# Substitutions in a nanobody against a Streptomyces ASCH domain protein

The starting design is a nanobody (VHH) modelled against an ASCH domain-containing protein from Streptomyces, with all three of its binding loops (CDRs) touching a surface made mostly of loops and strands. Every structure and binding outcome described here comes from computational prediction, not from measurement.

Target, possibly one domain of the full protein: MNAPSLYFHPDYLDAVRAGRKTTTVRFRDPVEVGPVSLVFESDEEVALPGVVTRLTGTTVDGLTEADARADGFRDLAELHDRLRYHYPDIEPADRITIVHFRPVA

Starting nanobody: EVQLVESGGGLVQPGGSLRLSCAASGFTFSSYPMSWVRQAPGKGLEWVATISSRGKYTDYVDSVQGRFTISRDNAKKSLYLQMNSLRAEDTAVYYCARRKYHGSSSYGHFDKRGQGTLVTVSS

Backbone model:
Amino acid sequence: MNAPSLYFHPDYLDAVRAGRKTTTVRFRDPVEVGPVSLVFESDEEVALPGVVTRLTGTTVDGLTEADARADGFRDLAELHDRLRYHYPDIEPADRITIVHFRPVA
Amino acid sequence: EVQLVESGGGLVQPGGSLRLSCAASGFTFSSYPMSWVRQAPGKGLEWVATISSRGKYTDYVDSVQGRFTISRDNAKKSLYLQMNSLRAEDTAVYYCARRKYHGSSSYGHFDKRGQGTLVTVSS
């Protein structure tokens, strides 16, 4: 029985492994609390066991500098730029989920 | 090979109902969130709804909230969209999509393997 997959851009692998990225922001992509496979899509597709520990609902314009740092970014501007890269149609009032997670040993 | 095959579209009057189905094969269906997207004539793709991998959570575009219900049967590798209180603006080709989020692009991108199923809402 396979754990659900939580997919990440491969650029985030190092930050996740290092504990610098402990959240991911999702739009139109409901996620469940519990065990997951953290999958980093590259030619080799790296997967780490993980767990989603908590979900927080907010809007894009409700994101904070602390949220950006937990997401592995320098500041809120960088987080917003990456959201538009991942979700080109996203708007400030759109509802998003902050997914709290960690890899497991 | 990943395959997604949509069915259940047709012609229906305003206020009517339809149930769309999507048969999935070639991947571990229960490991992925799944979405419905649609394309109205002359328009771009519009996200309609997403359901989480085990089906516990759903999310909908505001214009269909309360009228459409996304569901899945992981044992049958099937995704469904129950559409009630249909309106003319719901007319579109509906596509079943496997949602992969890895930052390569989620802009209108999803794994789409069928030709879609046409829903026409007209008097």
């Amino acid at each position: 029985m396979n754990a659900p997959s939580l997919y990440f851009h491969p650029d985030y692998l190092d930050a996740v492994r290092a504990g610098r990225k402990t959240t991911t922001v999702r739009f139109r992509d409901p996620v469940e609390v519990g065990p997951v496979s953290l999958v980093f899509e590259s030619d080799e597709e790296v997967a780490l066991p993980g767990v989603v520990t908590r979900l927080t609902g907010t809007t894009v314009d409700g994101l904070t500098e602390a949220d950006a740092r937990a997401d592995g970014f320098r500041d809120l501007a960088e987080l917003h730029d990456r959201l538009r890269y991942h979700y080109p149609d996203i708007e400030p009032a759109d509802r998003i989920t902050i997914v709290h997670f960690r890899p497991v040993a | 090979e990943v395959q997604l095959v949509e069915s259940g579209g047709g012609l229906v009057q305003p206020g009517g109902s339809l149930r769309l189905s999507c048969a999935a094969s070639g991947f571990t269906f229960s490991s992925y969130p799944m979405s419905w997207v649609r394309q109205a004539p002359g328009k771009g793709l519009e996200w309609v709804a997403t359901i989480s991998s085990r089906g516990k959570y759903t999310d909908y575009v505001d214009s269909v909230q309360g009228r459409f219900t996304i569901s899945r049967d992981n044992a049958k590798k099937s995704l469904y969209l129950q559409m009630n209180s249909l309106r003319a603006e719901d007319t579109a080709v509906y596509y079943c999509a496997r949602r992969k989020y890895h930052g390569s692009s989620s802009y209108g991108h999803f794994d789409k393997r069928g030709q879609g199923t046409l829903v026409t809402v007209s008097s």

Numbering is sequential along each chain, with no antibody scheme, and residues are the nanobody's unless marked as the target's.

In CDR1, Ser31 pairs backbone to backbone with target Ser5, and Tyr32 hydrogen-bonds to target Tyr7. CDR2 surrounds target Glu32 with hydrogen bonds from Ser52 and the backbones of Arg54, Gly55 and Lys56. Trp47 and Thr50 meet target Arg28, while Asp59 and Asp62 form salt bridges with target Arg95. CDR3 reaches target Tyr7, His86 and Pro88.

## Step 1: Y32D and Y107T

What happens when two tyrosines give way to smaller polar residues?

Prediction: The variant ranks higher than the start and becomes the running best. Asp32 keeps the hydrogen bond and packing with target Tyr7, so a ring seems unnecessary here. Thr107 lets go of target Pro88, while Ser31 gains a bond to the backbone of target Ala3. Neither substitution can be credited alone.

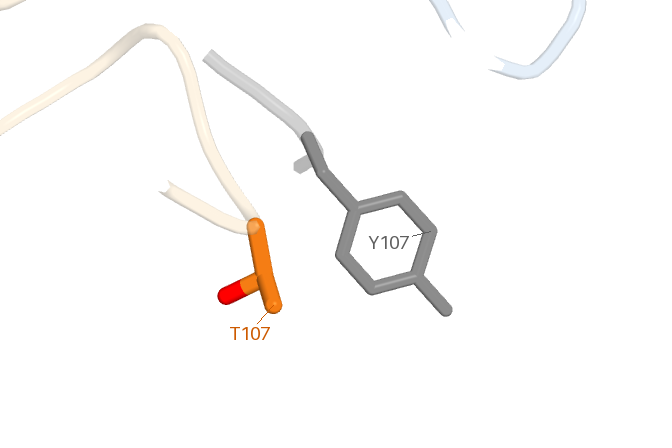
Y107T is shown with the old side chain gray and the new one orange; target residues, blue in other close-ups, are too distant to appear. These views use one predicted model apiece and draw its polar contacts as dashes; the description keeps to bonds found in a majority of the models.

## Step 2: S31T and Y101H

How do threonine in CDR1 and histidine in CDR3 fare?

Prediction: The pair is predicted to be beneficial and is carried forward. Thr31 keeps the backbone pairing with target Ser5 and trades the bond to target Ala3 for packing against target Asn2 and Pro4, plausibly using its extra methyl group. His101 rests against target Tyr7, whereas Tyr101 only grazed target His9 and Glu41.

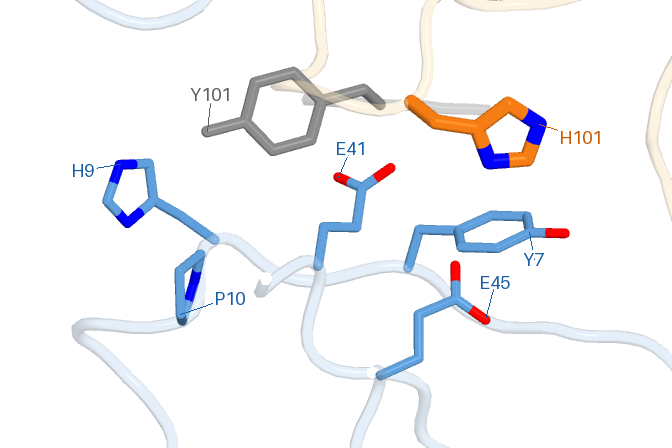
Y101H is shown with target Tyr7, His9, Pro10, Glu41 and Glu45.

## Step 3: S52D and Y57S

What follows when CDR2 gains an acid and loses a ring?

Prediction: This design ranks lower than the running best. Ser52 hydrogen-bonded to target Glu32, whereas Asp52 puts a negative charge beside it, which probably repels. Ser57 touches target Pro30 in place of the tyrosine's contacts with target Val31, Glu32 and Leu55. The nanobody shifts, and Arg54 loses its backbone bond to target Glu32.

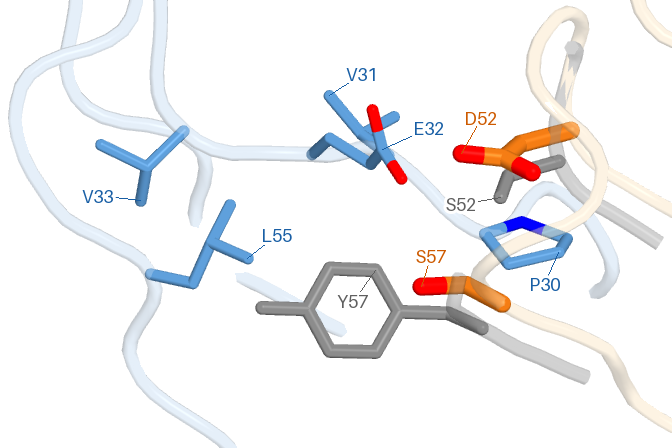
S52D and Y57S are shown with target Pro30 to Val33 and Leu55.

## Step 4: S52G and H102N

What is the effect of glycine at 52 with asparagine at 102?

Prediction: The effect is predicted to be strongly deleterious. No reliable binding arrangement emerges, so new contacts cannot be read. Glycine removes the hydroxyl that bonded to target Glu32 and may loosen the loop. His102 only brushed target Glu41, making S52G the likelier, though unproven, cause.

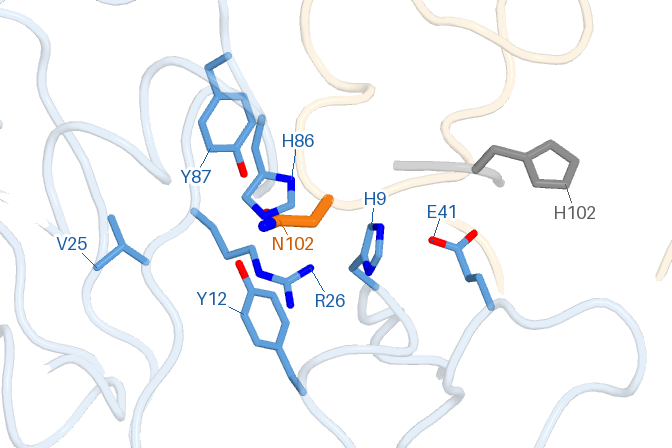
H102N is shown with target residues including His9, Glu41 and His86.

## Step 5: D32H and S104G

Where does histidine at 32 with glycine at 104 rank?

Prediction: It ranks lower. His32 retains the aspartate's hydrogen bond and packing with target Tyr7, and Gly104 turns a faint contact with target His86 into a bond between backbones. These contacts do not explain the decline.

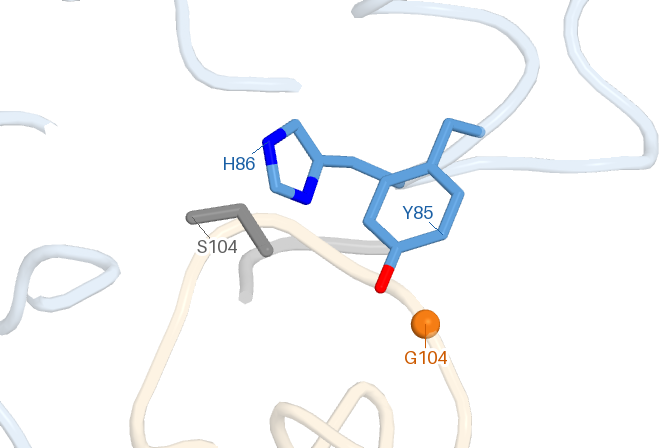
S104G is shown beside target Tyr85 and His86.

## Step 6: T50L and R99W

How does the design respond to hydrophobic residues at 50 and 99?

Prediction: It ranks far lower, and the nanobody cannot be placed with confidence. Thr50 bonded to the backbone of target Arg28 and lay against target Pro30; leucine is larger and has no hydroxyl. Tryptophan removes a positive charge at the edge of target Asp29. Lost polarity or crowding at either position could be responsible.

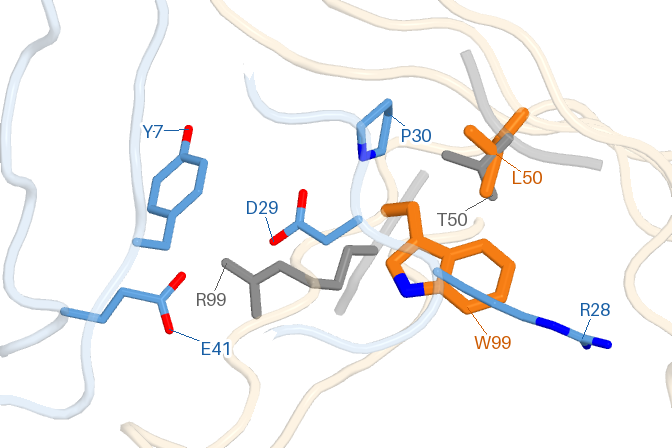
T50L and R99W are shown with target Tyr7, Arg28 to Pro30, and Glu41.

## Step 7: S104G and H109L

What if glycine at 104 is paired with leucine at 109?

Prediction: The combination is predicted to be neutral, and the running best stands. Gly104 again bonds to the backbone of target His86, which Leu109 skims where His109 had no lasting contact. By comparison, D32H looks the likelier cause of the decline in step 5.

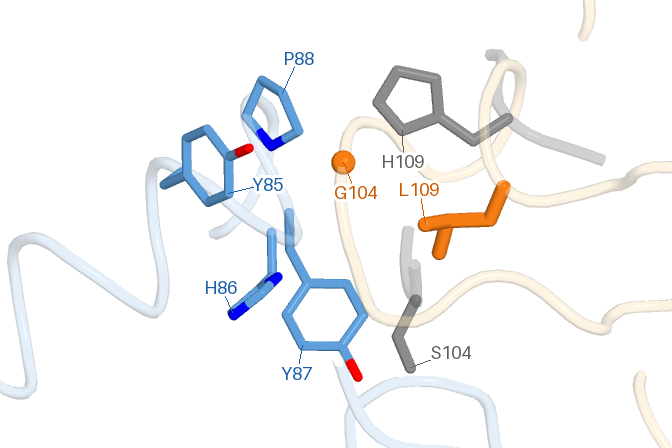
S104G and H109L are shown with target Tyr85 to Pro88.

## Step 8: T50W and Y57F

What do tryptophan at 50 and phenylalanine at 57 do?

Prediction: They are predicted to be strongly deleterious, leaving no trustworthy model of the complex. Phenylalanine keeps the ring that lay against target Val31, Glu32 and Leu55, but tryptophan replaces a small hydrogen-bonding residue beside target Arg28 and Pro30. Together with step 6, this suggests little room at position 50.

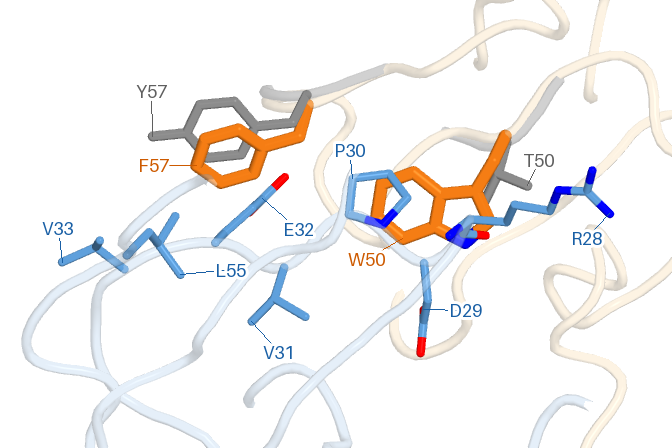
T50W and Y57F are shown with target Arg28 to Val33 and Leu55.

## Step 9: S53F and S104K

How does exchanging two serines for larger residues turn out?

Prediction: The result ranks lower. Phe53 keeps the contact with target Pro4 and adds target Glu32, while Lys104 loses the slight touch on target His86. In CDR1, the hydrogen bonds to target Ser5 and Tyr7 disappear, perhaps because the new ring pushes that loop off the target strand.

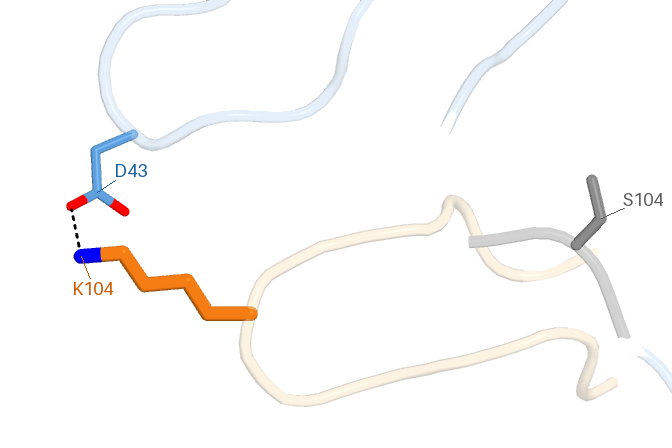
S104K is shown with target Asp43.

## Step 10: D32F and K100Y

What comes of replacing two charged residues with aromatic ones?

Prediction: The variant falls far below the running best. Phe32 still lies against target Tyr7 but cannot make the aspartate's hydrogen bond. Tyr100 leans on the same residue, whereas Lys100 lightly touched target Glu41. Losing the bond, or a positive charge near that acid, may outweigh the added packing.

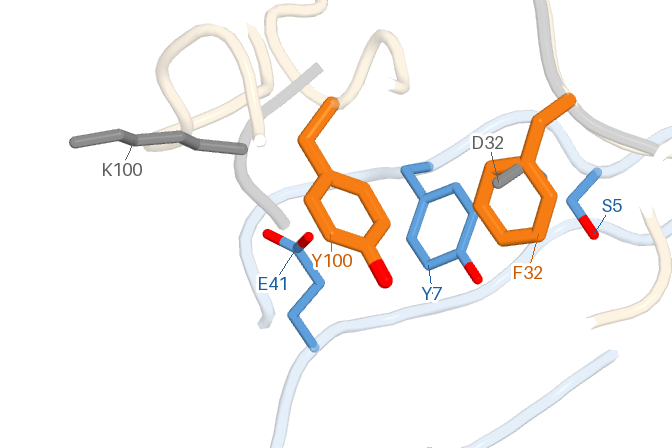
D32F and K100Y are shown with target Ser5, Tyr7 and Glu41.

## Step 11: S104G and T107I

How does glycine at 104 fare alongside isoleucine at 107?

Prediction: The ranking is about unchanged, and neither substitution is kept. Position 104 exchanges a marginal contact with target His86 for one with target Tyr87. Ile107, like the threonine, finds no stable partner, which may be why its greater hydrophobicity matters little.

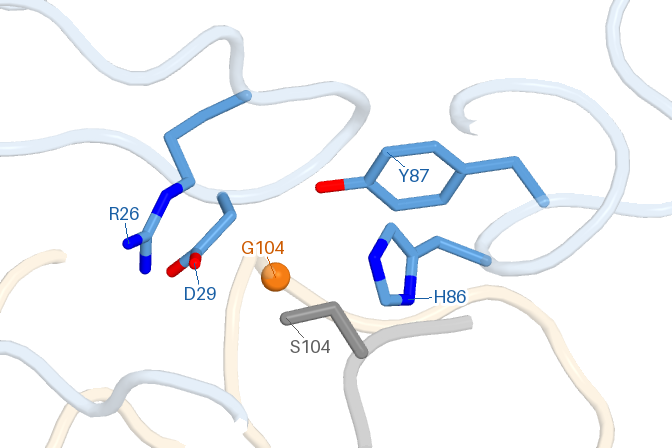
S104G is shown with target Arg26, Asp29, His86 and Tyr87.

## Step 12: S105V and S106F

What happens when neighboring CDR3 serines become hydrophobic?

Prediction: The change is predicted to be neutral and is not carried forward. Both serines only skirted the target around its Tyr87. Val105 now meets target Arg28, but Phe106 makes no persistent contact. The nanobody shifts and Thr31 leaves target Pro4, so gains and losses may cancel.

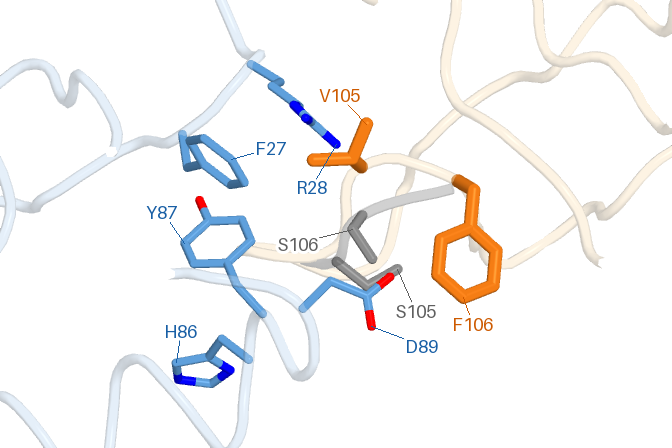
S105V and S106F are shown with target Phe27, Arg28, His86, Tyr87 and Asp89.

## Step 13: T31E and Y57F

Where does glutamate at 31 with phenylalanine at 57 rank?

Prediction: It ranks far lower, and the nanobody sits differently on the target. Glu31 loses the threonine's contacts with target Asn2, Pro4 and Ser5. Phe57 moves from the patch around target Val31 to target Val39 and Glu45 to Ala47. A long, charged residue may fit poorly at 31, but Y57F, also present in step 8, cannot be cleared.

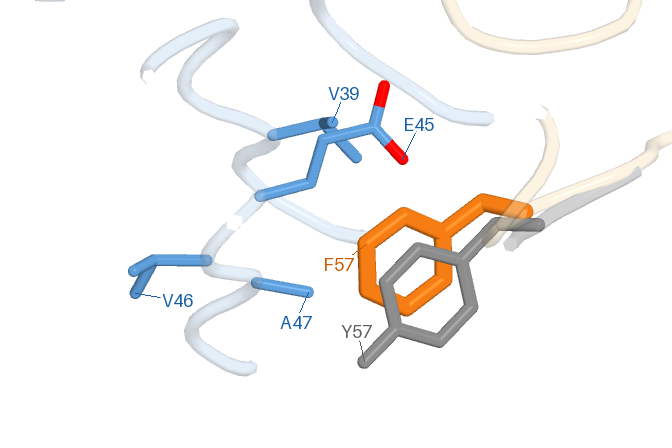
Y57F is shown with target Val39, Glu45, Val46 and Ala47.

## Step 14: G55R and S104N

What is the effect of arginine at 55 with asparagine at 104?

Prediction: A strongly deleterious effect is predicted, with no dependable placement of the nanobody. Gly55 gave a backbone hydrogen bond to target Glu32, while Ser104 hardly reached target His86. Glycine allows backbone angles that other residues resist, so arginine may distort the CDR2 turn.

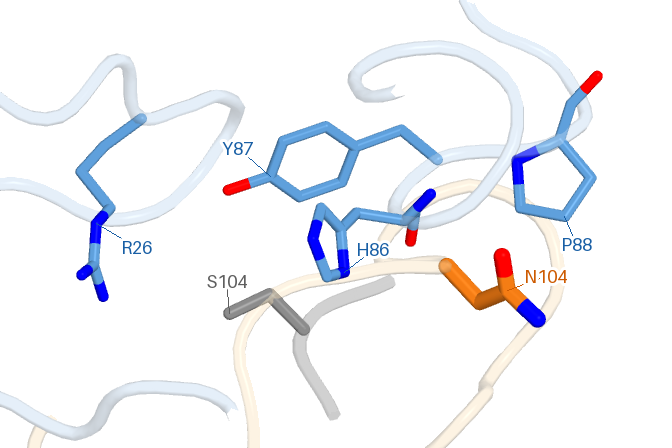
S104N is shown with target Arg26 and His86 to Pro88.

## Step 15: I51W and G55R

What if arginine at 55 comes with tryptophan at 51?

Prediction: This variant also ranks far lower and yields no convincing complex. Ile51 scarcely met target Pro30, though tryptophan could disturb the nanobody's own packing. Two large declines sharing G55R point to the glycine beside target Glu32, without isolating it.

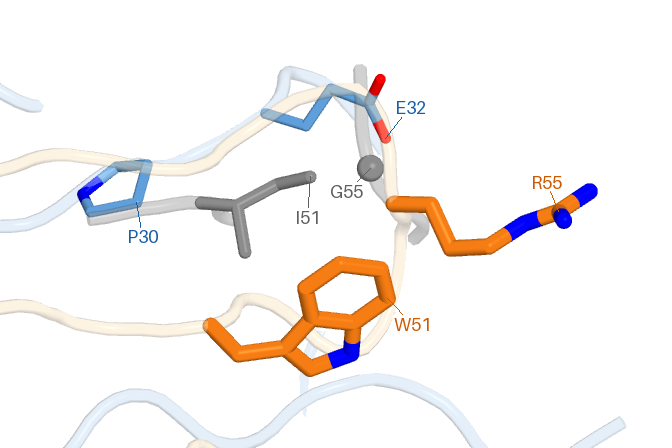
I51W and G55R are shown with target Pro30 and Glu32.

## Step 16: Y57N and H102Y

What follows when CDR2 loses a tyrosine and CDR3 gains one?

Prediction: The design ranks higher and becomes the running best. Asn57 replaces the ring's packing against target Val31, Glu32 and Leu55 with a hydrogen bond to the backbone of target Val31. An amide may suit that exposed backbone, although its share of the gain is unknown. Tyr102 has no stable contact where histidine brushed target Glu41, and Arg99 settles against target Asp29.

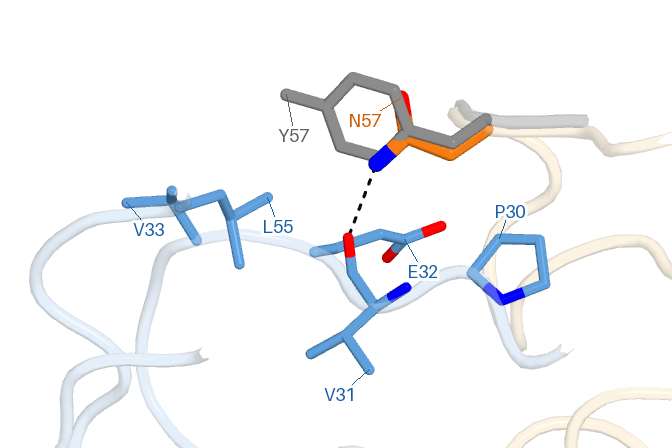
Y57N is shown with target Pro30 to Val33 and Leu55.

## Step 17: R54K and S106G

How do lysine at 54 and glycine at 106 fare?

Prediction: They are predicted to be deleterious. Lys54 preserves the arginine's contacts with target Asn2, Pro4 and Glu32. Gly106 bonds through its backbone to target His86, whereas serine grazed target Tyr7 and His9. Other CDR3 contacts change too, and the cost may lie in Arg99 losing its bond to the backbone of target Arg28 and its contact with target Asp29.

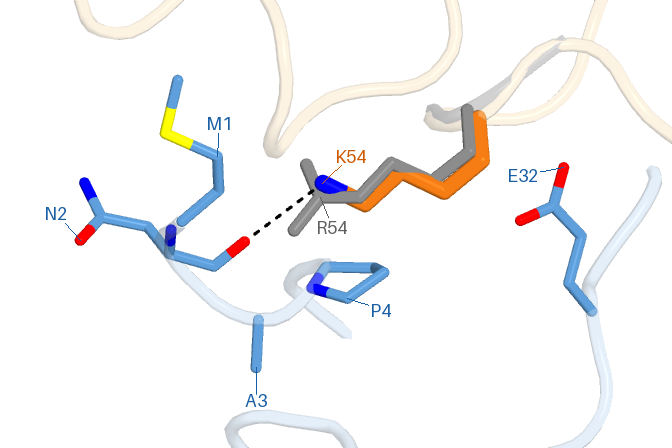
R54K is shown with target Met1 to Pro4 and Glu32.

## Step 18: R54H and T58Y

What do histidine at 54 and tyrosine at 58 do?

Prediction: They leave the ranking about level, so the running best stays. His54 keeps the arginine's contacts and adds target Met1, while Tyr58, like threonine, only skims target Pro30. Arg99 loses the same contacts as in step 17, perhaps offset here by hydrogen bonds from the Tyr102 backbone to target Tyr87 and from Thr107 to target Glu41.

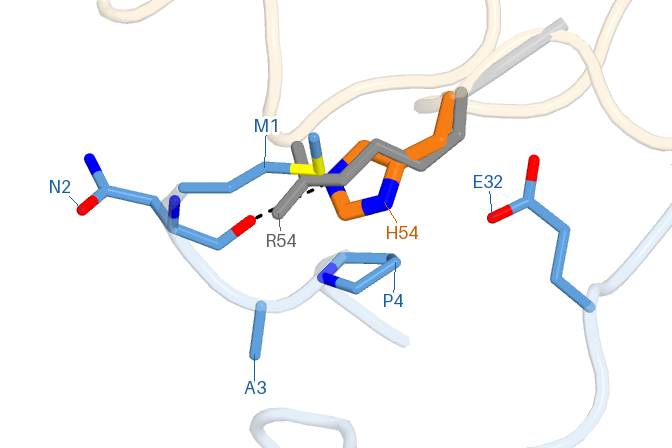
R54H is shown with target Met1 to Pro4 and Glu32.

## Step 19: S53D and S105L

How does the design respond to aspartate at 53 and leucine at 105?

Prediction: It ranks lower. Asp53 keeps the serine's contact with target Pro4 but brings a negative charge near target Glu32. Leu105 trades several faint contacts for packing against target Asp29. As in step 3, repulsion is a plausible explanation.

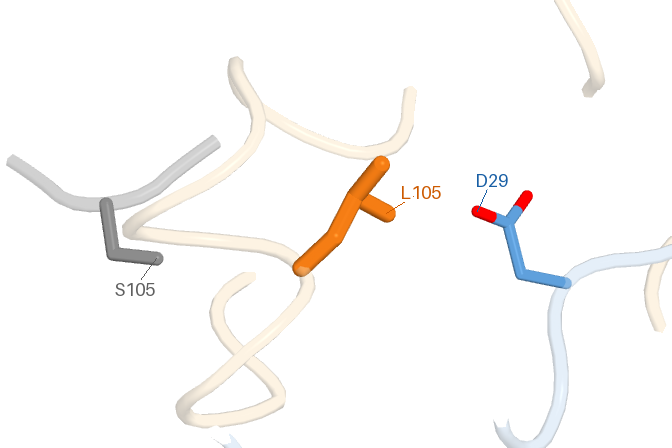
S105L is shown beside target Asp29.

## The final design: S31T, Y32D, Y57N, Y101H, H102Y and Y107T

The overall best is the design from step 16, which also carries the substitutions of steps 1 and 2. It ranks far higher than the start, and its interface is predicted with confidence.

Final nanobody: EVQLVESGGGLVQPGGSLRLSCAASGFTFSTDPMSWVRQAPGKGLEWVATISSRGKNTDYVDSVQGRFTISRDNAKKSLYLQMNSLRAEDTAVYYCARRKHYGSSSTGHFDKRGQGTLVTVSS

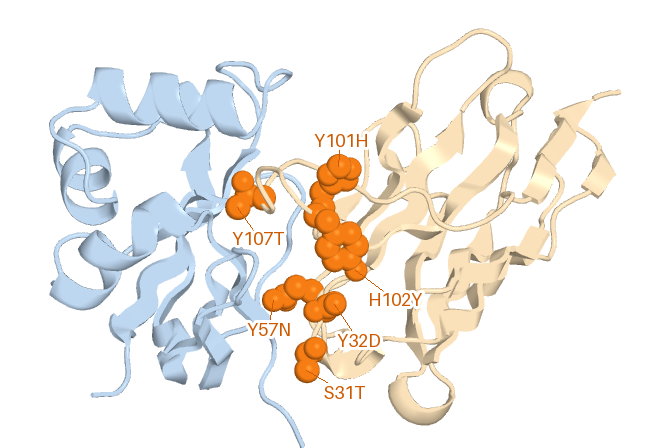
The whole final complex is shown with the target pale blue, the nanobody pale orange and side chains that differ from the start as orange spheres.

## What this target wants from a binder

Because substitutions came in pairs, preferences at single positions are inferences. Above all, the predictions favor a CDR2 turn that cradles target Glu32, with serines at 52 and 53, glycine at 55, and backbone hydrogen bonds from 54 to 56. Arginine or histidine can serve at 54, and asparagine at 57 suits the backbone of target Val31.

On one side, the models favor Thr31 pairing with target Ser5 and Asp32 bonding to target Tyr7. On the other, they keep Trp47, a small polar Thr50 and Arg99 along target Arg28 to Pro30. Lys100 forms a salt bridge with target Glu45, as do Asp59 and Asp62, never varied, with target Arg95.

The predictions disfavor acids at 52 or 53, glycine at 52, bulk at 50, 53 or 55, glutamate at 31, and histidine or phenylalanine in place of Asp32. Designs with serine or phenylalanine at 57 also rank lower, and added hydrophobic side chains at 105 to 107 or 109 bring no predicted gain.